# Mutating a minibinder against a Neisseria transport ATPase

The target is the ATPase component of an ABC-type molybdate transport system from Neisseria, possibly a single domain of it. Its binding site spans helices, strands and loops, and mixes charged and nonpolar side chains.

Target sequence: MYLASIVHDEDSSTAQKILDGCIGRLKTQGVCVQRLNNAVYVQEDGRTDKCVVSLDGLHTYLIFQDLGTESQSCRLNPAALAEAATVLHEVRSNRPDLVIINRFGVVEARGEGLVQEFADLFSDGLPVLTLLNRKYLQQWQEFTGGMAEILPAEEADVNNWLRRIGVTAGGCGKHCVNR

The starting binder, 67 residues long: SNARYERSKELQTKLDDLTDRILELMFELKDRRKAGIEDEITRRARAELERTIAKFYATLPAWRATQ

Backbone model:
């Protein structure tokens, strides 16, 4: 199956290290990997509470909005999620050998966020790998119709999946426009 | 340096996990407010949200120092 998740618990550090290591090795082997990462940063003033997600490492989108200094609440920004989806459209056009979407998280588990982009990439036959908190395993299975691989956070299992789907240098390689 | 880079990635992962948990709790509390549910589960979720936000802001200066 061309869609897989690496399952983790509340601490994603082991899964993230495995994912980062695999990406690094694939890139040194000439495999075209396109990655979307979440990033968190604080605005210059240091007192504004903002959370921002970067979906391609080149663009930064504001997912949360600071509601002011008197509020502990953040507001989800659907317009920013829609803008991030245009980045995934560009990824599809480049026909990479592997697409990394950083997480299938609570927004996706509720049927929003990047669920359409997950579906579109899979329908295009592009291999997709993501991180999955175990608590969303049911929503992941419902979303994928049971058609996706569920991988433990183990390097050997992830590498075996990559080999089974032909994501290796010179094997299933496509022309990659890395910038 | 490599140590600074590895520390930055470690802190980023922690902030990402905290962000996910904050989102989860915000959605749960939003759903409970809409349903009019104010029980012990709602109170515990609110308290956890406050603690998780505090952990996020306690972590942020260390992450900033690696940038």
């Amino acid at each position: 199956m061309y869609l897989a998740s690496i399952v983790h618990d509340e601490d994603s550090s082991t899964a993230q290290k495995i994912l980062d290591g695999c990406i690094g090795r694939l890139k040194t082997q000439g495999v075209c990997v396109q990655r979307l990462n979440n990033a968190v940063y604080v605005q210059e003033d240091g007192r504004t509470d903002k959370c921002v997600v970067s979906l391609d490492g080149l663009h930064t989108y504001l997912i949360f909005q600071d509601l002011g200094t008197e509020s502990q609440s953040c507001r989800l920004n659907p317009a920013a999620l829609a803008e991030a989806a245009t980045v995934l459209h560009e990824v599809r056009s480049n026909r990479p050998d592997l697409v990394i979407i950083n997480r299938f998280g609570v927004v996706e588990a509720r049927g929003e966020g990047l669920v359409q982009e997950f579906a579109d990439l899979f329908s295009d036959g592009l291999p997709v790998l993501t991180l999955l908190n175990r608590k969303y395993l049911q929503q992941w299975q419902e979303f994928t119709g049971g058609m996706a691989e569920i991988l433990p956070a183990e390097e050997a299992d992830v590498n075996n999946w990559l080999r089974r789907i032909g994501v290796t240098a010179g094997g299933c390689g496509k022309h990659c426009v890395n910038r | 340096s490599n140590a600074r880079y590895e520390r930055s990635k470690e802190l980023q992962t922690k902030l990402d996990d905290l962000t996910d948990r904050i989102l989860e709790l915000m959605f749960e509390l939003k759903d409970r407010r809409k349903a009019g549910i104010e029980d012990e589960i709602t109170r515990r979720a609110r308290a956890e949200l406050e603690r998780t936000i505090a952990k996020f802001y306690a972590t942020l200066p260390a992450w900033r120092a690696t940038q």

The structures and outcomes described here are all computed predictions, unverified by measurement. Each variant is compared with the parent sequence, meaning the best design so far, and every mutation is in the binder.

## 1. Phe27Gln

Q: Phe27, on helix 1, rests against the target's Val106 and Arg110. How does binding shift, if at all, with Phe27Gln?

A: Predicted binding shifts sharply downward, and the parent sequence stays. The variant cannot be placed reliably on the target. Polar glutamine is probably a poor substitute for a ring that covers valine and the nonpolar stem of arginine.

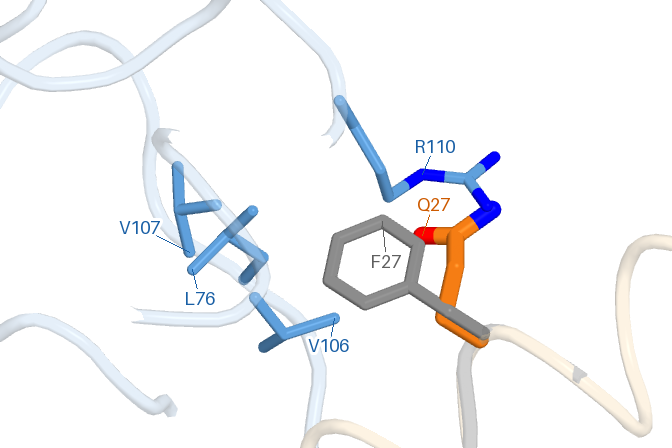
Phe27Gln laid onto the parent's pose, with the old side chain gray, the new one orange, and target Leu76, Val106, Val107 and Arg110 blue. Dashes in these pictures mark polar contacts in a single prediction; the text goes by what most predictions agree on, which may be fewer bonds.

## 2. Phe56Val

Q: Phe56, on helix 2, lies against the target's Val40. Does Phe56Val make a better or a worse binder?

A: Neither; predicted binding stays comparable, and Phe56 is retained. Val56 meets target Val42 instead, while binder Met26 picks up target Ser73. This nonpolar patch seems to accept either hydrophobic side chain.

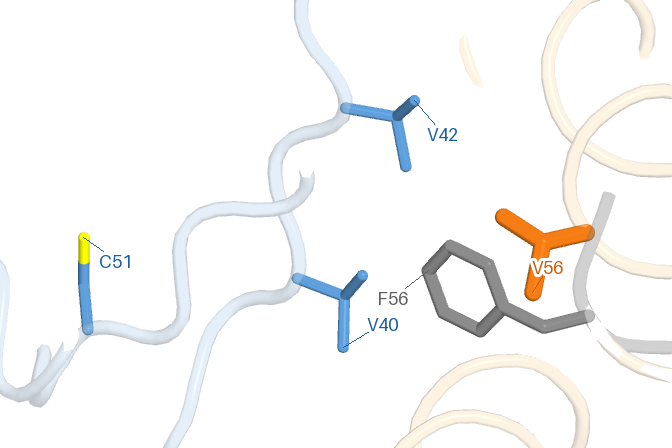
Phe56Val beside target Val40, Val42 and Cys51.

## 3. Glu24Pro

Q: Glu24, on helix 1, touches the target's Val106, forms a salt bridge with its Lys135 and hydrogen-bonds to its Tyr136, though its like-charged Glu10 is close. Is the Glu24Pro variant a stronger or a weaker binder?

A: It is predicted to be weaker and is set aside. No dependable bound structure emerges. Proline cannot supply glutamate's polar interactions, and it may also distort the helix.

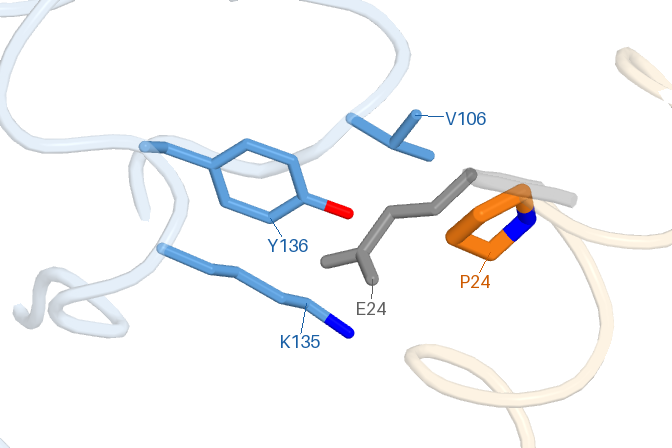
Glu24Pro with target Val106, Lys135 and Tyr136.

## 4. Asp17Glu and Trp63Phe

Q: Asp17, on helix 1, hydrogen-bonds to target Ser12 and pairs with target Arg103, near the target's acidic Asp11. Trp63, on helix 2, has no lasting target contact. Do Asp17Glu and Trp63Phe together hurt or help?

A: They hurt predicted binding, and neither is kept. The binder's placement becomes uncertain. Glutamate's extra length may spoil a closely fitted polar network, but the two mutations cannot be judged separately.

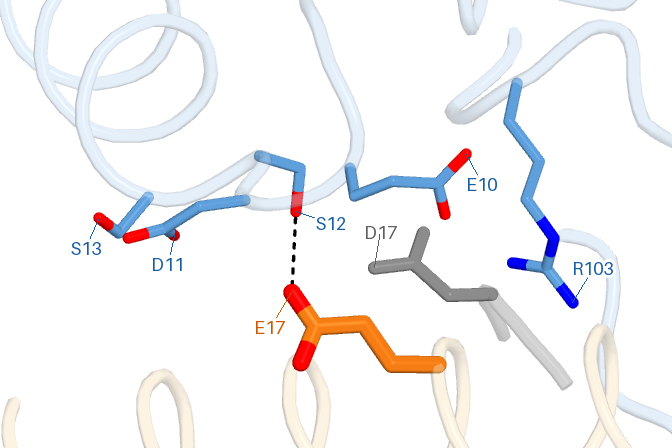
Asp17Glu among target Glu10, Asp11, Ser12, Ser13 and Arg103.

## 5. Gln12Thr and Leu23Ile

Q: On helix 1, Gln12 makes no consistent target contact, while Leu23 leans on target Val106. Does combining Gln12Thr and Leu23Ile favour or disfavour binding?

A: It disfavours modelled binding, so the parent sequence stands. No convincing complex forms in the prediction. Both new side chains branch next to the backbone, which helices tend to dislike, and either could be responsible.

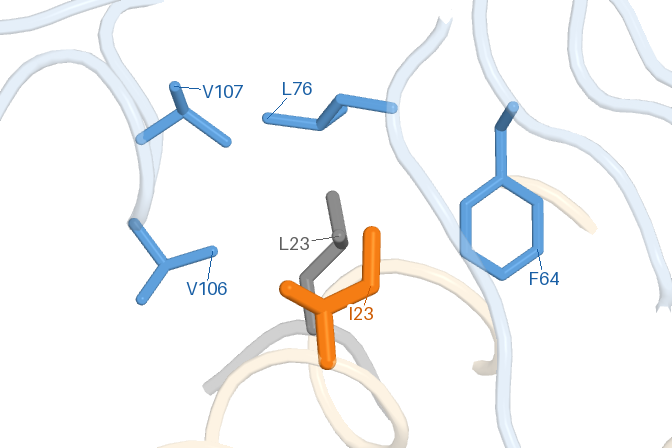
Leu23Ile near target Phe64, Leu76, Val106 and Val107.

## 6. Glu24Val

Q: Glu24 engages the target's Val106, Lys135 and Tyr136 from helix 1. Is Glu24Val favourable or unfavourable for binding?

A: Strongly unfavourable in the prediction, so Glu24 remains. The bound arrangement is unresolved. Since valine and proline both fall short, losing glutamate's salt bridge and hydrogen bond is a likelier shared cause than a helix kink.

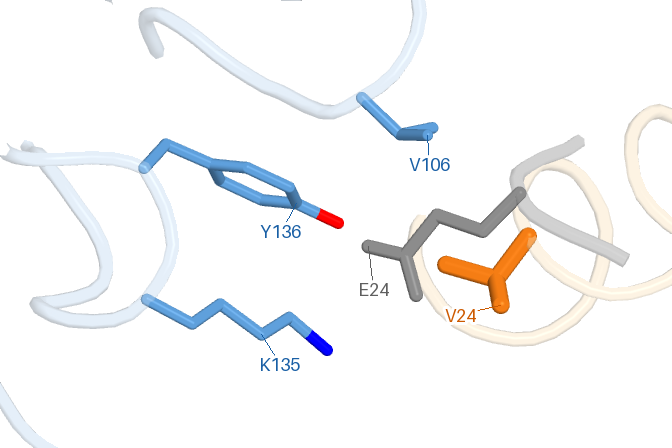
Glu24Val with target Val106, Lys135 and Tyr136.

## 7. Tyr57His

Q: Tyr57, on helix 2, has no regular partner on the target. Which way, if any, does Tyr57His shift binding?

A: Predicted binding shifts upward, and this variant becomes the parent sequence. His57 settles against target Glu44. Its smaller ring, which can donate hydrogen bonds and sometimes carries a positive charge, may suit this acidic loop.

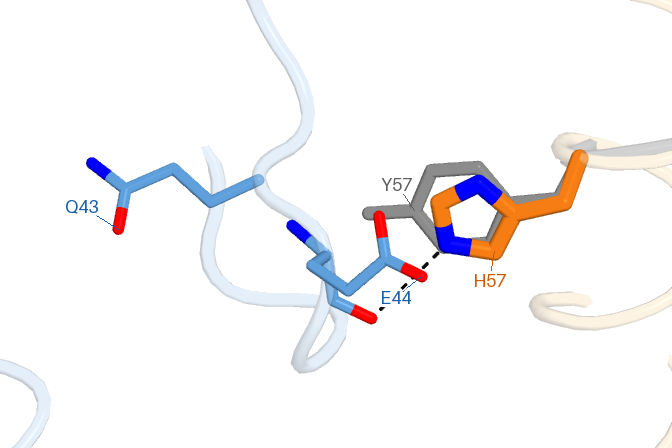
Tyr57His, with the old binder laid onto the new pose, beside target Gln43 and Glu44.

## 8. Phe27Asn

Q: Phe27 now nestles among the target's Phe64, Cys74, Val106 and Arg110. Does Phe27Asn give a better or a worse binder?

A: A far worse one by prediction, and it is discarded. Its position on the target is unclear. As with glutamine, an amide apparently cannot replace the ring's broad hydrophobic surface.

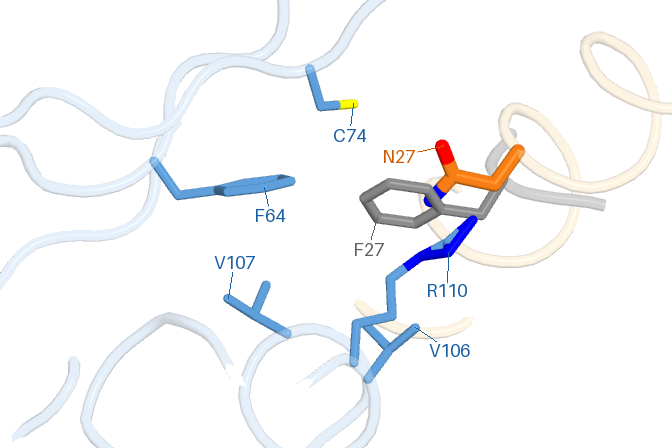
Phe27Asn amid target Phe64, Cys74, Val106, Val107 and Arg110.

## 9. Thr19Met

Q: Thr19, on helix 1, sits against target Val40. Which better describes the Thr19Met variant, stronger than the parent sequence or weaker?

A: Weaker, as computed, so Thr19 stays. Met19 only grazes target Val40 and Thr48. The long, flexible side chain probably fits this spot less snugly than compact threonine.

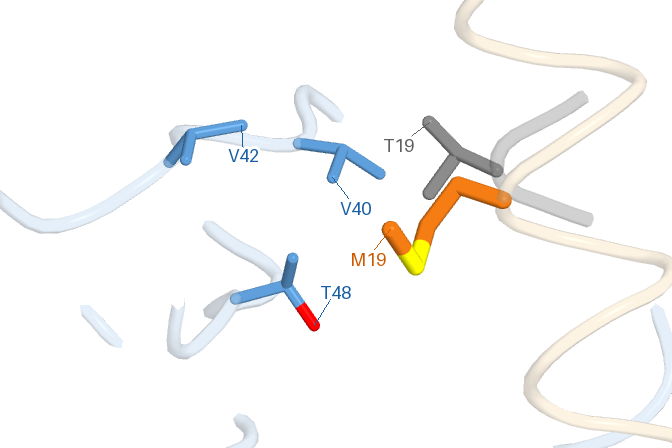
Thr19Met facing target Val40, Val42 and Thr48.

## 10. Ile53Val

Q: Ile53, on helix 2, just brushes target Gly46. Does Ile53Val hurt or help binding?

A: It helps predicted binding and joins the parent sequence. Val53 skims the target from Gln43 to Gly46, while binder Ile22 and Met26 gain contacts with target Gly46 and Arg47, respectively. Trimming one carbon may let this turn of the target sit closer.

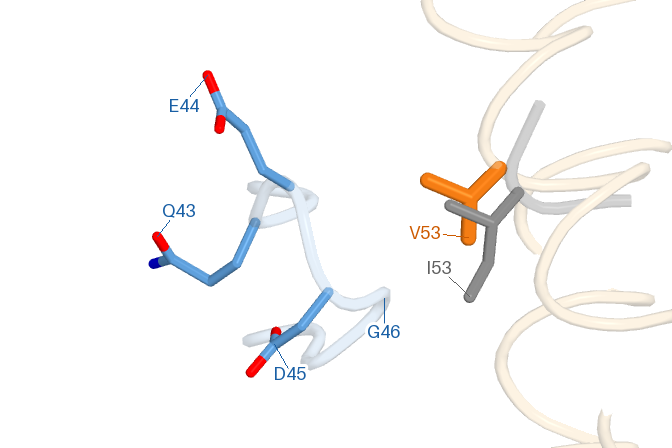
Ile53Val alongside target Gln43, Glu44, Asp45 and Gly46.

## 11. Asp20Asn

Q: The binder's Asp20, on helix 1, forms a salt bridge with target Arg103. Does Asp20Asn favour or disfavour binding?

A: It heavily disfavours predicted binding and is dropped. Asn20 touches Arg103 without the salt bridge, and binder Ile22 and Leu23 lose their respective contacts with target Gly46 and Thr48. Because the side chain's size hardly changes, the missing negative charge is the likely cause.

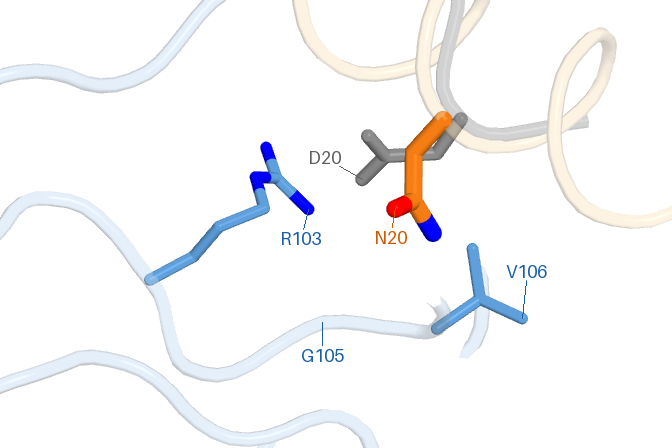
Asp20Asn next to target Arg103, Gly105 and Val106.

## 12. Asp17Tyr and Arg33Ser

Q: Asp17 holds the target's Ser12 and Arg103, while Arg33, farther along helix 1, lightly meets target Thr69. Are Asp17Tyr and Arg33Ser together favourable or unfavourable?

A: Highly unfavourable for modelled binding, and both are left behind. The prediction offers no trustworthy complex. Bulky, uncharged tyrosine plausibly disrupts aspartate's polar network, although Arg33Ser may contribute.

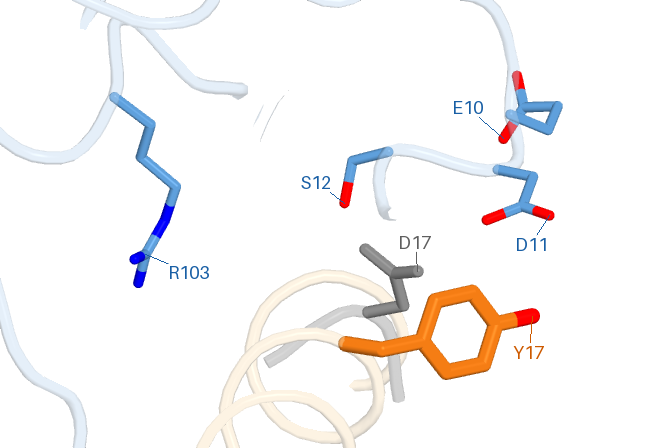
Asp17Tyr among target Glu10, Asp11, Ser12 and Arg103.

## 13. Met26Asn

Q: Met26, on helix 1, lies across target Gly46 and Arg47. How does binding shift, if at all, with Met26Asn?

A: Computed binding shifts upward, and the mutation is carried forward. Asn26 hydrogen-bonds to the backbone of target Gly46. Binder Ile22 moves from that glycine to target Val42, and binder His57 regains its contact with target Glu44. Exposed backbone may be better served by a short amide than by a greasy chain.

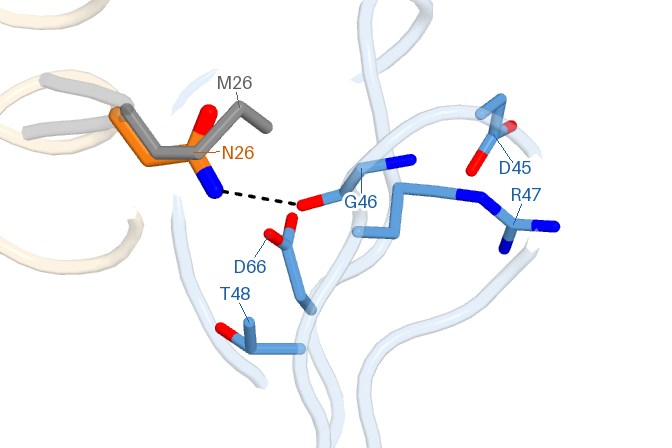
Met26Asn near target Asp45, Gly46, Arg47, Thr48 and Asp66.

## 14. Asp31Glu

Q: Asp31, on helix 1, makes a salt bridge with target Arg110. Does Asp31Glu turn this into a better or a worse binder?

A: Neither; expected binding is about the same, and the parent sequence keeps Asp31. Glu31 makes the same bridge, perhaps because the flexible arginine accommodates either length.

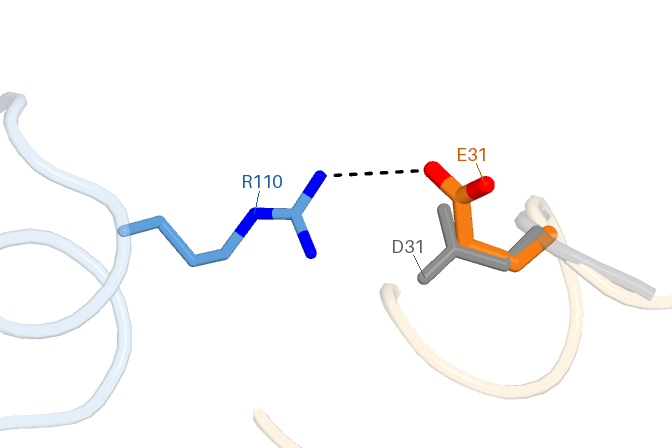
Asp31Glu opposite target Arg110.

## 15. Asp20Glu and Ile22Leu

Q: On helix 1, Asp20 pairs with target Arg103 and Ile22 contacts target Val42. With Asp20Glu and Ile22Leu, is the binder stronger or weaker?

A: It is predicted to be stronger, and both mutations are kept. Glu20 trades the salt bridge for packing against target Arg103 and Gly105 and a hydrogen bond to the backbone of target Val106. Leu22 stays on target Val42. Binder Lys30 reaches target Gly68 and binder Arg33 forms a salt bridge with target Glu70, while binder His57 loses a hydrogen bond to the backbone of target Gln43. Longer reach with the same charge may help at position 20, as may leucine's preference for helices, but neither mutation can be credited alone.

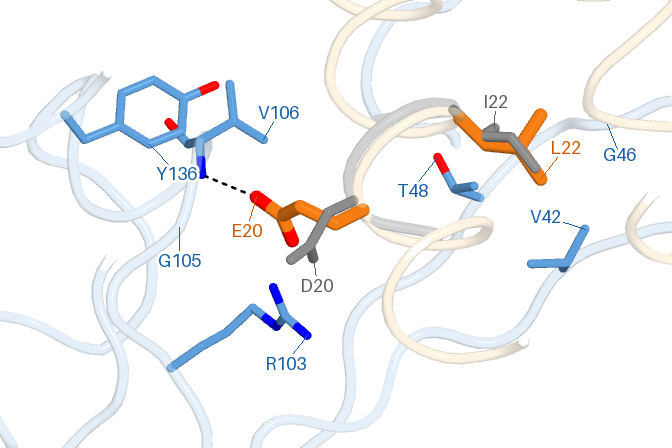
Asp20Glu and Ile22Leu with target Val42, Gly46, Thr48, Arg103, Gly105, Val106 and Tyr136.

## The final design and what the target wants

Variant 15 is the best overall, combining Asp20Glu, Ile22Leu, Met26Asn, Ile53Val and Tyr57His. It is predicted to bind far better than the starting design, and its interface is modelled with confidence.

Final sequence: SNARYERSKELQTKLDDLTERLLELNFELKDRRKAGIEDEITRRARAELERTVAKFHATLPAWRATQ

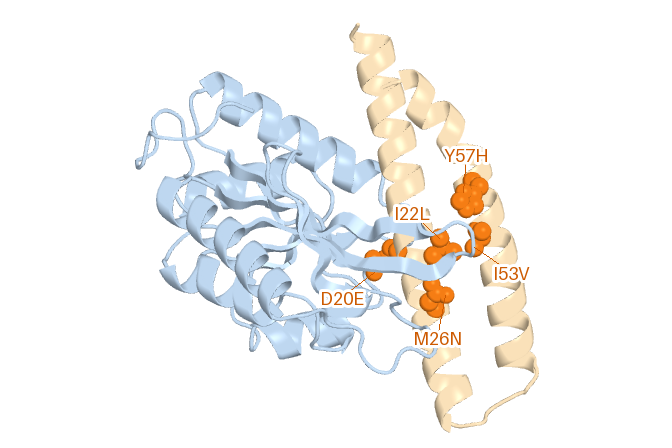
The final complex, with the target pale blue, the binder pale orange and the side chains that differ from the start as orange spheres.

The predictions favour an interface carried mainly by helix 1. At its hydrophobic centre, binder Phe27 covers target Leu67, Val106 and Val107, with binder Leu23 alongside. Compact Thr19 and nonpolar Leu22 of the binder meet the target strand bearing Val40 and Val42.

Around this centre, they favour acidic binder residues: Asp17 for target Ser12 and Arg103, Glu20 for target Arg103 and the Val106 backbone, Glu24 for target Lys135 and Tyr136, and either acid at position 31 for target Arg110. Near the target's turn from Glu44 to Gly46, the binder does better with the smaller Asn26, Val53 and His57, while its position 56 tolerates phenylalanine or valine.

The changes to avoid in the binder are amides at position 27, loss of negative charge at 20 or 24, and methionine at 19. Replacing Asp17 or Leu23 also looks risky, though that evidence comes only from paired mutations.